Changing a minibinder against Corynebacterium acyl carrier protein

The target was acyl carrier protein from Corynebacterium.

Target sequence: MEISREAQEKLARALGGGSSDDQSESAADAVEDVTTLGRIARIIEDVSGVDKEVVTAESDLTADLDLSSVSLIEISVKMEDALRVRIEDEDIWSAKTVSDLVDLAENPKGSSPA

Starting binder: SFEERTAREIRRRVVKILANAPEEIEIGQRTLKRLKRFVKENLSPFVAKIMMRLLEEAERIVRAVKEANN

A model of the two together, with the target as the first chain:
């Protein structure tokens, strides 16, 4: 239902006093927006146009979401900026699912021993 | 082909980066830097040269926008 999705976005913006962070879609969506998974799903949607509702932790980045390497690069940069983490190119190439991206954001593994 | 699809997507991303540069300068600069590394490591030398020229030109434009916003 394309109309209901657009109406949801406009309604959330109007009811939230002009802030997208003050959304009213549902309590589950509000929790998703503050979780690492939810924030990554929003970034994926922003970069690629993939609907964040189809993004799950088990989603395969290429097979399920059809994300190209170029898209993943932009996603990684936006993740670094929004989540304040460092992500190495090798970590992006090793990621297969969205949960792998969540792991990168929550457990940065790129540190080398000195 | 993979290289043709990749080159087309890089061009599209460069356009988006340039359009967003006034508000997302640092994101744009980091994305361009990573695209340059990706291109060097994953595309044939001929396609990589073409893409590197595009990416380097985009970096110059983003820098000019950054200086104008300074």
């Amino acid at each position: 239902m394309e109309i209901s999705r657009e109406a949801q976005e406009k309604l959330a913006r109007a009811l939230g006093g002009g802030s997208s962070d003050d959304q009213s879609e549902s309590a589950a969506d509000a929790v998703e927006d503050v979780t690492t998974l939810g924030r990554i799903a929003r970034i994926i949607e922003d970069v690629s146009g993939v609907d964040k509702e189809v993004v799950t932790a088990e989603s395969d980045l290429t097979a399920d979401l059809d994300l190209s390497s170029v898209s993943l690069i932009e996603i990684s940069v936006k993740m670094e900026d929004a989540l304040r983490v460092r992500i190495e190119d090798e970590d992006i190439w090793s990621a297969k699912t969205v949960s792998d991206l969540v792991d990168l954001a929550e457990n940065p593994k790129g540190s080398s021993p000195a | 082909s993979f290289e043709e699809r990749t080159a087309r997507e890089i061009r599209r991303r460069v356009v988006k980066i340039l359009a967003n540069a006034p508000e997302e300068i640092e994101i744009g600069q980091r994305t361009l830097k990573r695209l340059k590394r990706f291109v060097k490591e994953n595309l044939s030398p001929f396609v990589a040269k073409i893409m590197m020229r595009l990416l380097e030109e985009a970096e110059r434009i983003v820098r000019a926008v950054k200086e104008a916003n300074n």

All structures and effects on binding here were computational calls from a model's assessment of the interface, and none was measured.

The first step changed the binder's glutamate 23 to tyrosine and arginine 34 to lysine, and predicted binding improved. Position 23 made no lasting contact either way. Lys34, in helix 2, kept arginine's contacts with target Ile73, Val77, Asp89 and the Ile87 backbone, but dropped those with Ser76 and Glu80. The contacts did not explain the gain. This design became the reference.

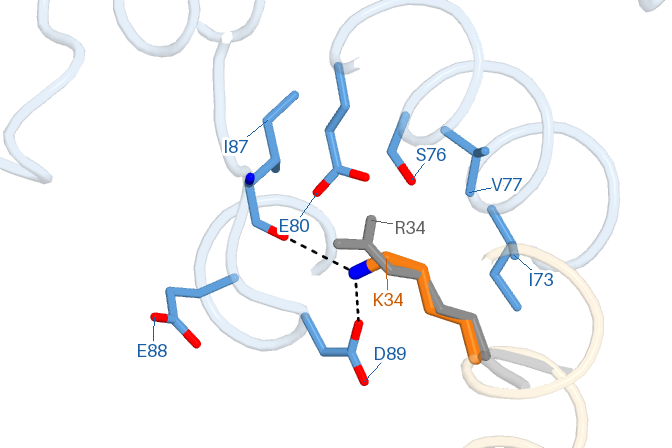
Arginine 34 to lysine near target Ile73, Glu80 and Asp89, with the old side chain gray, the new one orange and target residues blue. The close-ups each come from a single predicted structure, whose polar contacts are dashed; the discussion ignores those that don't recur across predictions.

Changing glutamate 9 to glutamine, isoleucine 27 to methionine and phenylalanine 38 to tyrosine reduced predicted binding. Gln9, in helix 1, still hydrogen-bonded to target Ser68. In helix 2, Met27 added target Lys78 to its neighbors, and Tyr38 lay against target Ser69, Ile73 and Trp93 as phenylalanine had. No lost contact accounted for the decline.

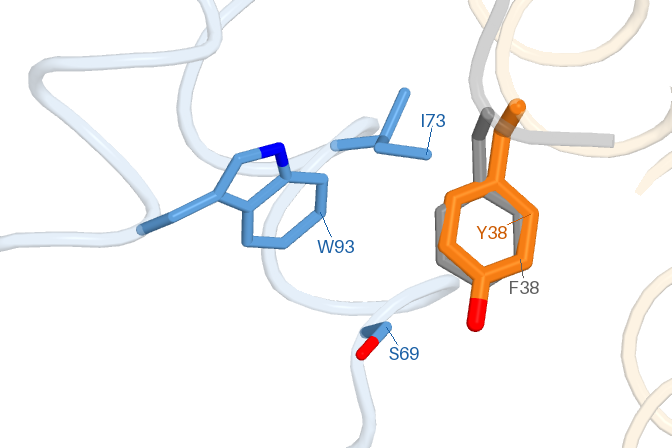
Phenylalanine 38 to tyrosine beside target Ser69, Ile73 and Trp93.

With glutamate 24 to aspartate and threonine 31 to isoleucine, predicted binding was essentially unchanged. The shorter loop residue at 24 lost a faint contact with target Lys78. Ile31 rested against target Glu74 and Val77, where threonine had only grazed Ile73 and Val77, but binder Lys16 now sat near the like-charged target Lys78. The reference stayed.

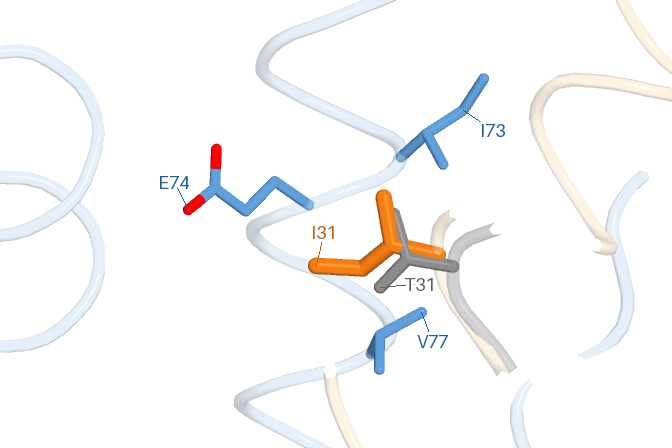
Threonine 31 to isoleucine near target Ile73, Glu74 and Val77.

Next came glutamate 9 to valine, arginine 37 to lysine and phenylalanine 38 to leucine, which the calculation strongly disfavored. The model could not place the binder reliably. Valine could not replace the hydrogen bond to target Ser68, and leucine offered target Trp93 no ring, though lysine kept the charge that had paired with target Asp89.

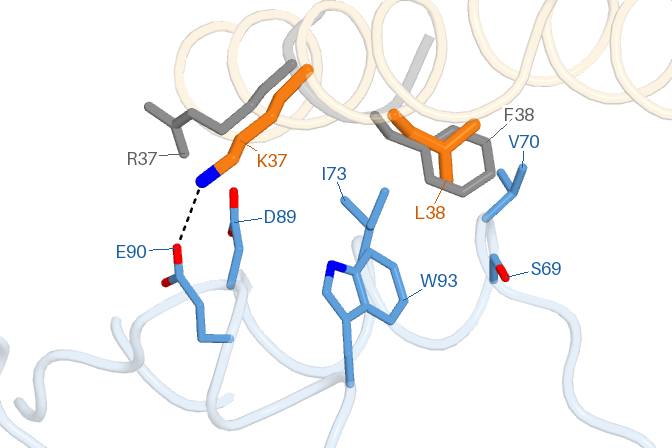
Phenylalanine 38 to leucine and arginine 37 to lysine near target Ile73, Asp89 and Trp93.

Lysine 16 to arginine with arginine 30 to glycine was inferior by the score. Lys16 had formed a salt bridge with target Glu74, which Arg16 only brushed. Gly30 gave up a salt bridge to target Glu80 and most of the contact with Val77. Glycine also tends to destabilize helices, so there were several plausible causes.

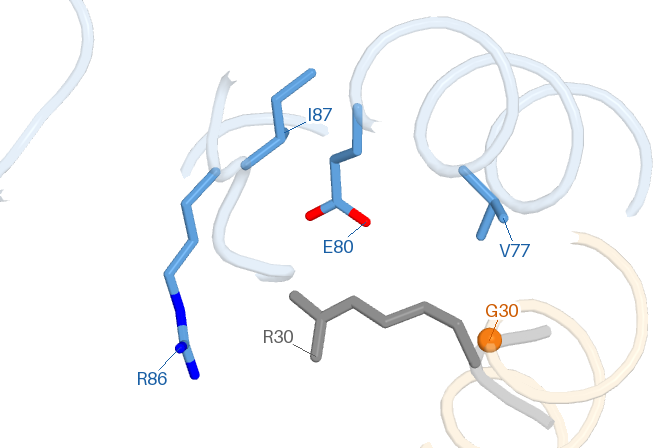
Arginine 30 to glycine near target Val77, Glu80 and Arg86.

After glutamate 9 to leucine and arginine 13 to tyrosine, the design was much less likely to bind, by the model. No dependable arrangement emerged. Both original residues had touched target Val70 from helix 1, with Glu9 bonding to target Ser68 and Arg13 pairing with target Glu74. Losing these polar links while adding a bulky ring may have been too much.

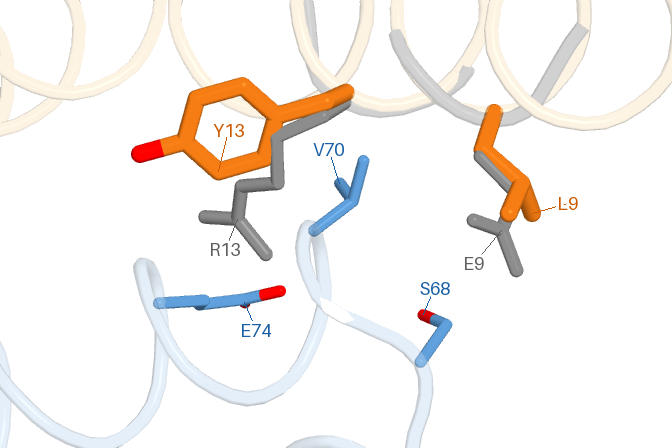
Arginine 13 to tyrosine and glutamate 9 to leucine, overlaid on the reference pose near target Ser68, Val70 and Glu74.

Predicted binding fell sharply with glutamate 9 to tryptophan and phenylalanine 38 to aspartate. The binder's position became uncertain. Tryptophan put a large ring where glutamate had met target Ser68, and aspartate put a charge where phenylalanine had covered the hydrophobic target Ile73 and Trp93. Either could have been responsible.

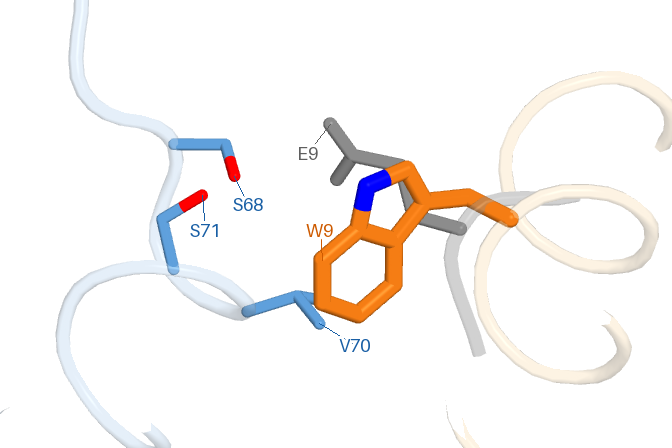
Glutamate 9 to tryptophan, overlaid on the reference pose near target Ser68, Val70 and Ser71.

The following step changed only arginine 30 to aspartate, and it was far inferior by the score. Asp30 still touched target Val77, but the salt bridge to target Glu80 vanished, the binder shifted, and its Lys16 lost the pairing with target Glu74. Arginine had been close to the positive target Arg86, yet pairing with Glu80 apparently mattered more than that repulsion.

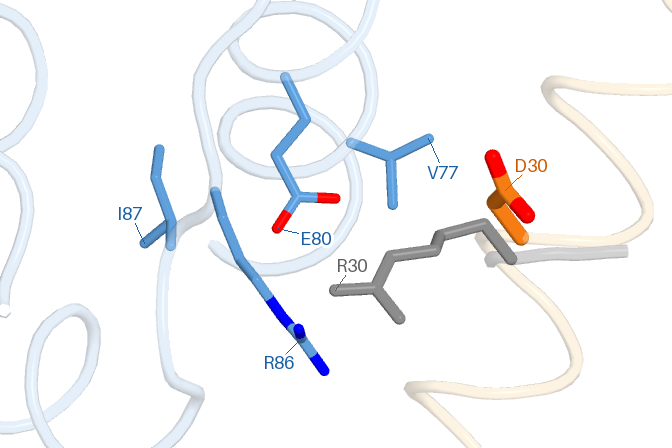
Arginine 30 to aspartate near target Val77, Glu80 and Arg86.

Arginine 37 to glutamine plus phenylalanine 38 to glutamate was heavily disfavored by the calculation. The model found no convincing complex. The pair removed the positive partner of target Asp89 and put an acid at the hydrophobic patch, probably a poor match for an already acidic target.

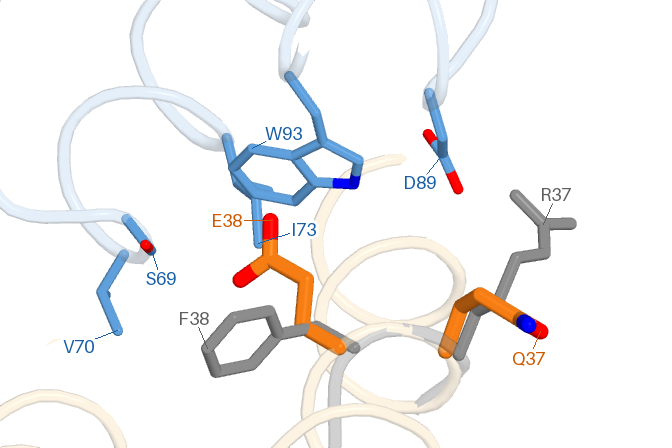
Phenylalanine 38 to glutamate and arginine 37 to glutamine, overlaid on the reference pose near target Ile73, Asp89 and Trp93.

Together, glutamate 9 to lysine, lysine 16 to arginine and isoleucine 27 to serine greatly reduced predicted binding. The docking was unreliable here too. The step reversed the charge beside target Ser68, altered a partner of target Glu74, and removed hydrophobic bulk facing target Val77 and Asp81. These effects could not be separated.

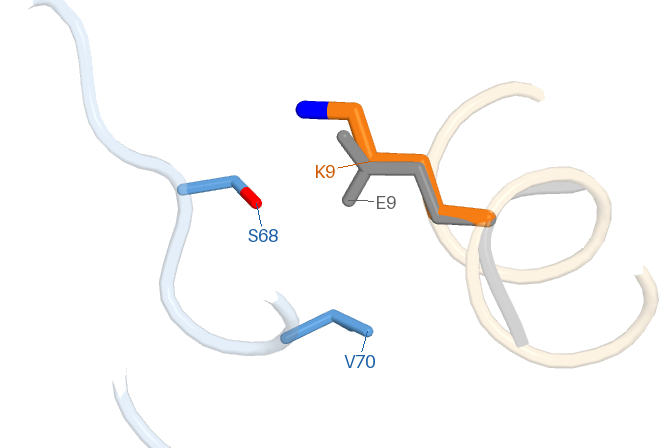
Glutamate 9 to lysine, overlaid on the reference pose near target Ser68 and Val70.

Arginine 13 to leucine alone made the design more likely to bind, by the model. Leucine gave up the salt bridge to target Glu74 but lay against both that residue and Val70. Binder Lys16 kept its own bridge to Glu74 and now nestled against it too. A compact hydrophobic side chain seemed to suit this spot, with Lys16 supplying the charge. This became the reference.

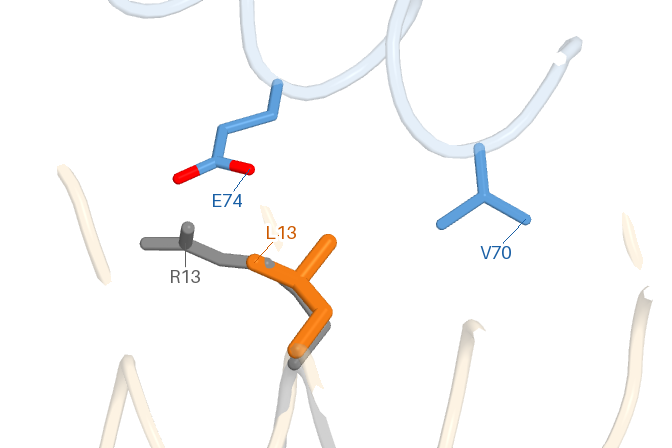
Arginine 13 to leucine beside target Val70 and Glu74.

Glutamate 9 to leucine, this time with leucine 35 to alanine, reduced predicted binding. Leu9 kept contact with target Val70 but lost the Ser68 hydrogen bond, and Ala35 hardly reached target Ile73, which leucine had covered. A new hydrogen bond from binder Lys16 to the target's Val47 backbone evidently did not compensate.

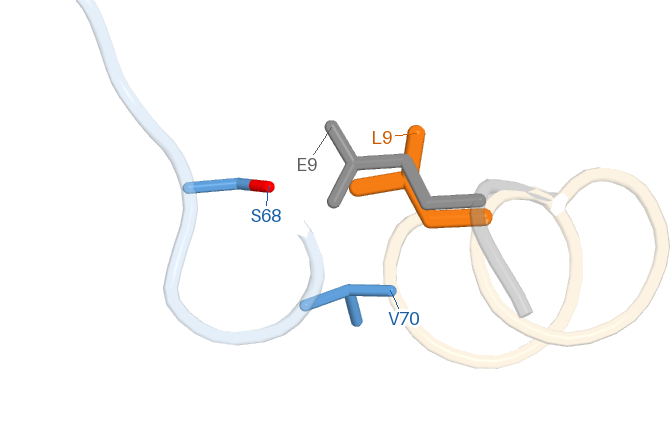
Glutamate 9 to leucine beside target Ser68 and Val70.

The calculation strongly disfavored glutamate 9 to histidine, threonine 31 to isoleucine and lysine 34 to glutamine. His9 kept the bond to target Ser68 and added Ser71, while Ile31 again met target Glu74 and Val77. Gln34 lost the bond to the target's Ile87 backbone and the salt bridges that Lys34 made in this reference with target Glu80 and Asp89. That made it the likeliest cause, though it was not tested alone.

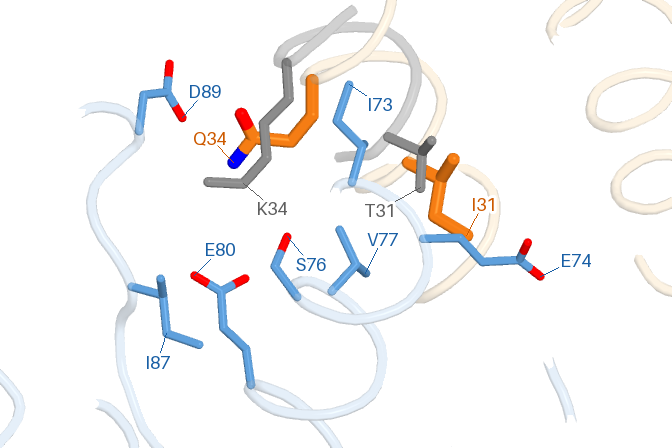
Lysine 34 to glutamine and threonine 31 to isoleucine near target Val77, Glu80, Ile87 and Asp89.

Leucine 35 to methionine left predicted binding about level. The longer hydrophobic side chain reached target Val70 as well as Ile73, without clear benefit, so Leu35 stayed.

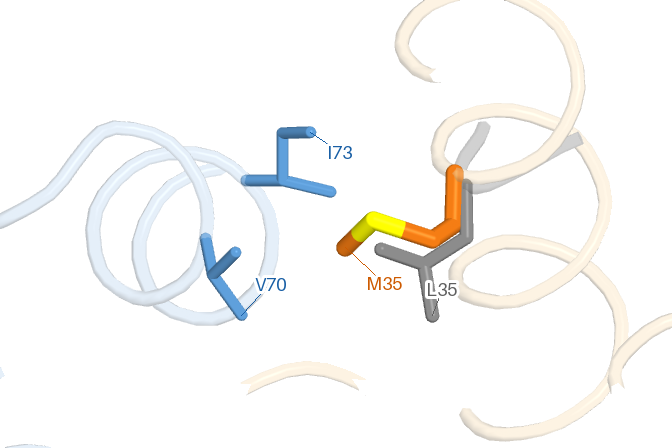
Leucine 35 to methionine beside target Val70 and Ile73.

For isoleucine 27 to valine, the score was also about the same. Valine kept the contacts with target Val77 and Asp81, suggesting that the extra carbon added little. The reference kept Ile27.

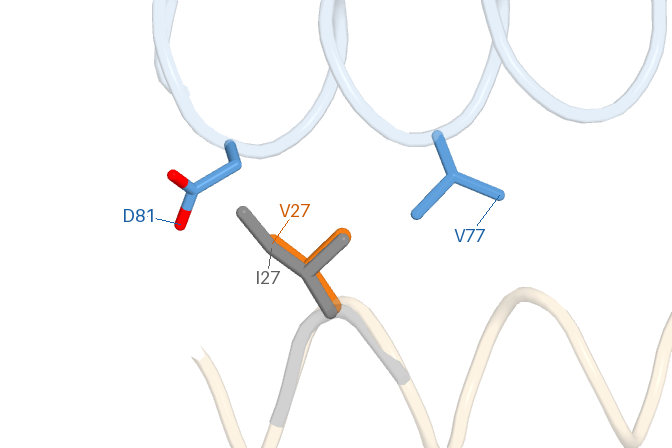
Isoleucine 27 to valine beside target Val77 and Asp81.

Changing isoleucine 25 to proline, threonine 31 to isoleucine and glutamate 41 to lysine improved predicted binding, and all three were kept. Ile31 settled against target Glu74 and Val77, while binder Ile27 lost Val77 and binder Lys16 approached target Lys78. Positions 25 and 41 made no stable target contact before or after. Proline can suit the start of a helix, and lysine might complement the target's negative charge, but no single change could be credited, especially as Ile31 had brought no gain when paired with Asp24.

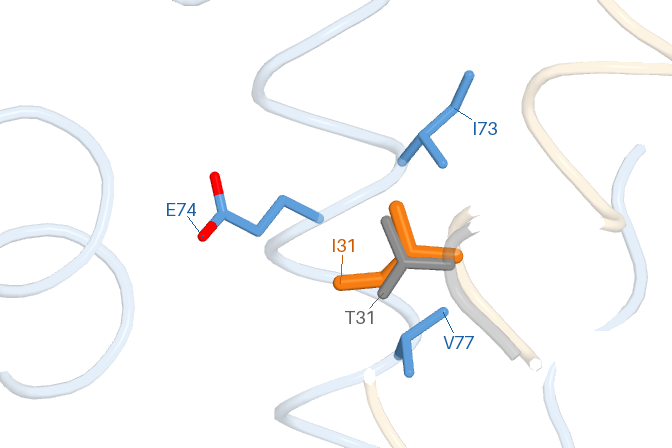
Threonine 31 to isoleucine near target Ile73, Glu74 and Val77.

That design was the best overall, far superior to the start by the score and with a confidently modelled interface. It carried Leu13, Tyr23, Pro25, Ile31, Lys34 and Lys41.

Final binder: SFEERTAREIRRLVVKILANAPYEPEIGQRILKKLKRFVKKNLSPFVAKIMMRLLEEAERIVRAVKEANN

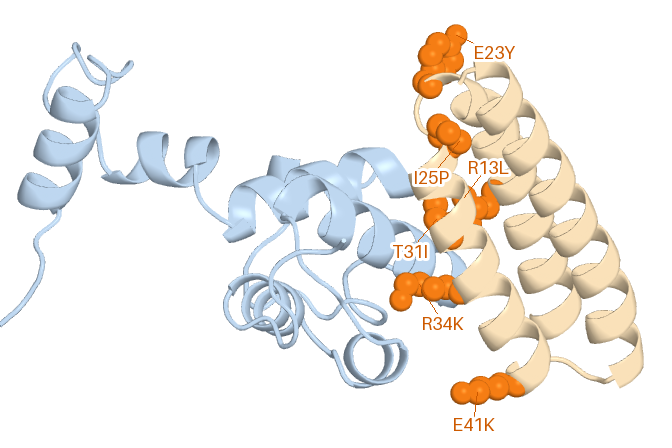
The final complex, with the target pale blue, the binder pale orange and side chains differing from the start as orange spheres.

The predictions favored covering the target's Val70, Ile73, Val77 and Trp93 with hydrophobic side chains: leucine at binder position 13, isoleucine or valine at 27, leucine or methionine at 35 and phenylalanine at 38, with isoleucine accommodated at 31. They also favored positive binder residues facing the target's acids: Lys16 for Glu74, Arg30 for Glu80, Lys34 for Glu80 and Asp89, and Arg37 for Asp89. Binder Glu9, bonded to target Ser68, looked worth keeping, since every design replacing it fared worse, although each carried other changes. The clearest thing to avoid was aspartate at binder position 30. Combined changes also argued against acids at 38, loss of charge at 34 or 37, and very small side chains at 27, 30 or 35.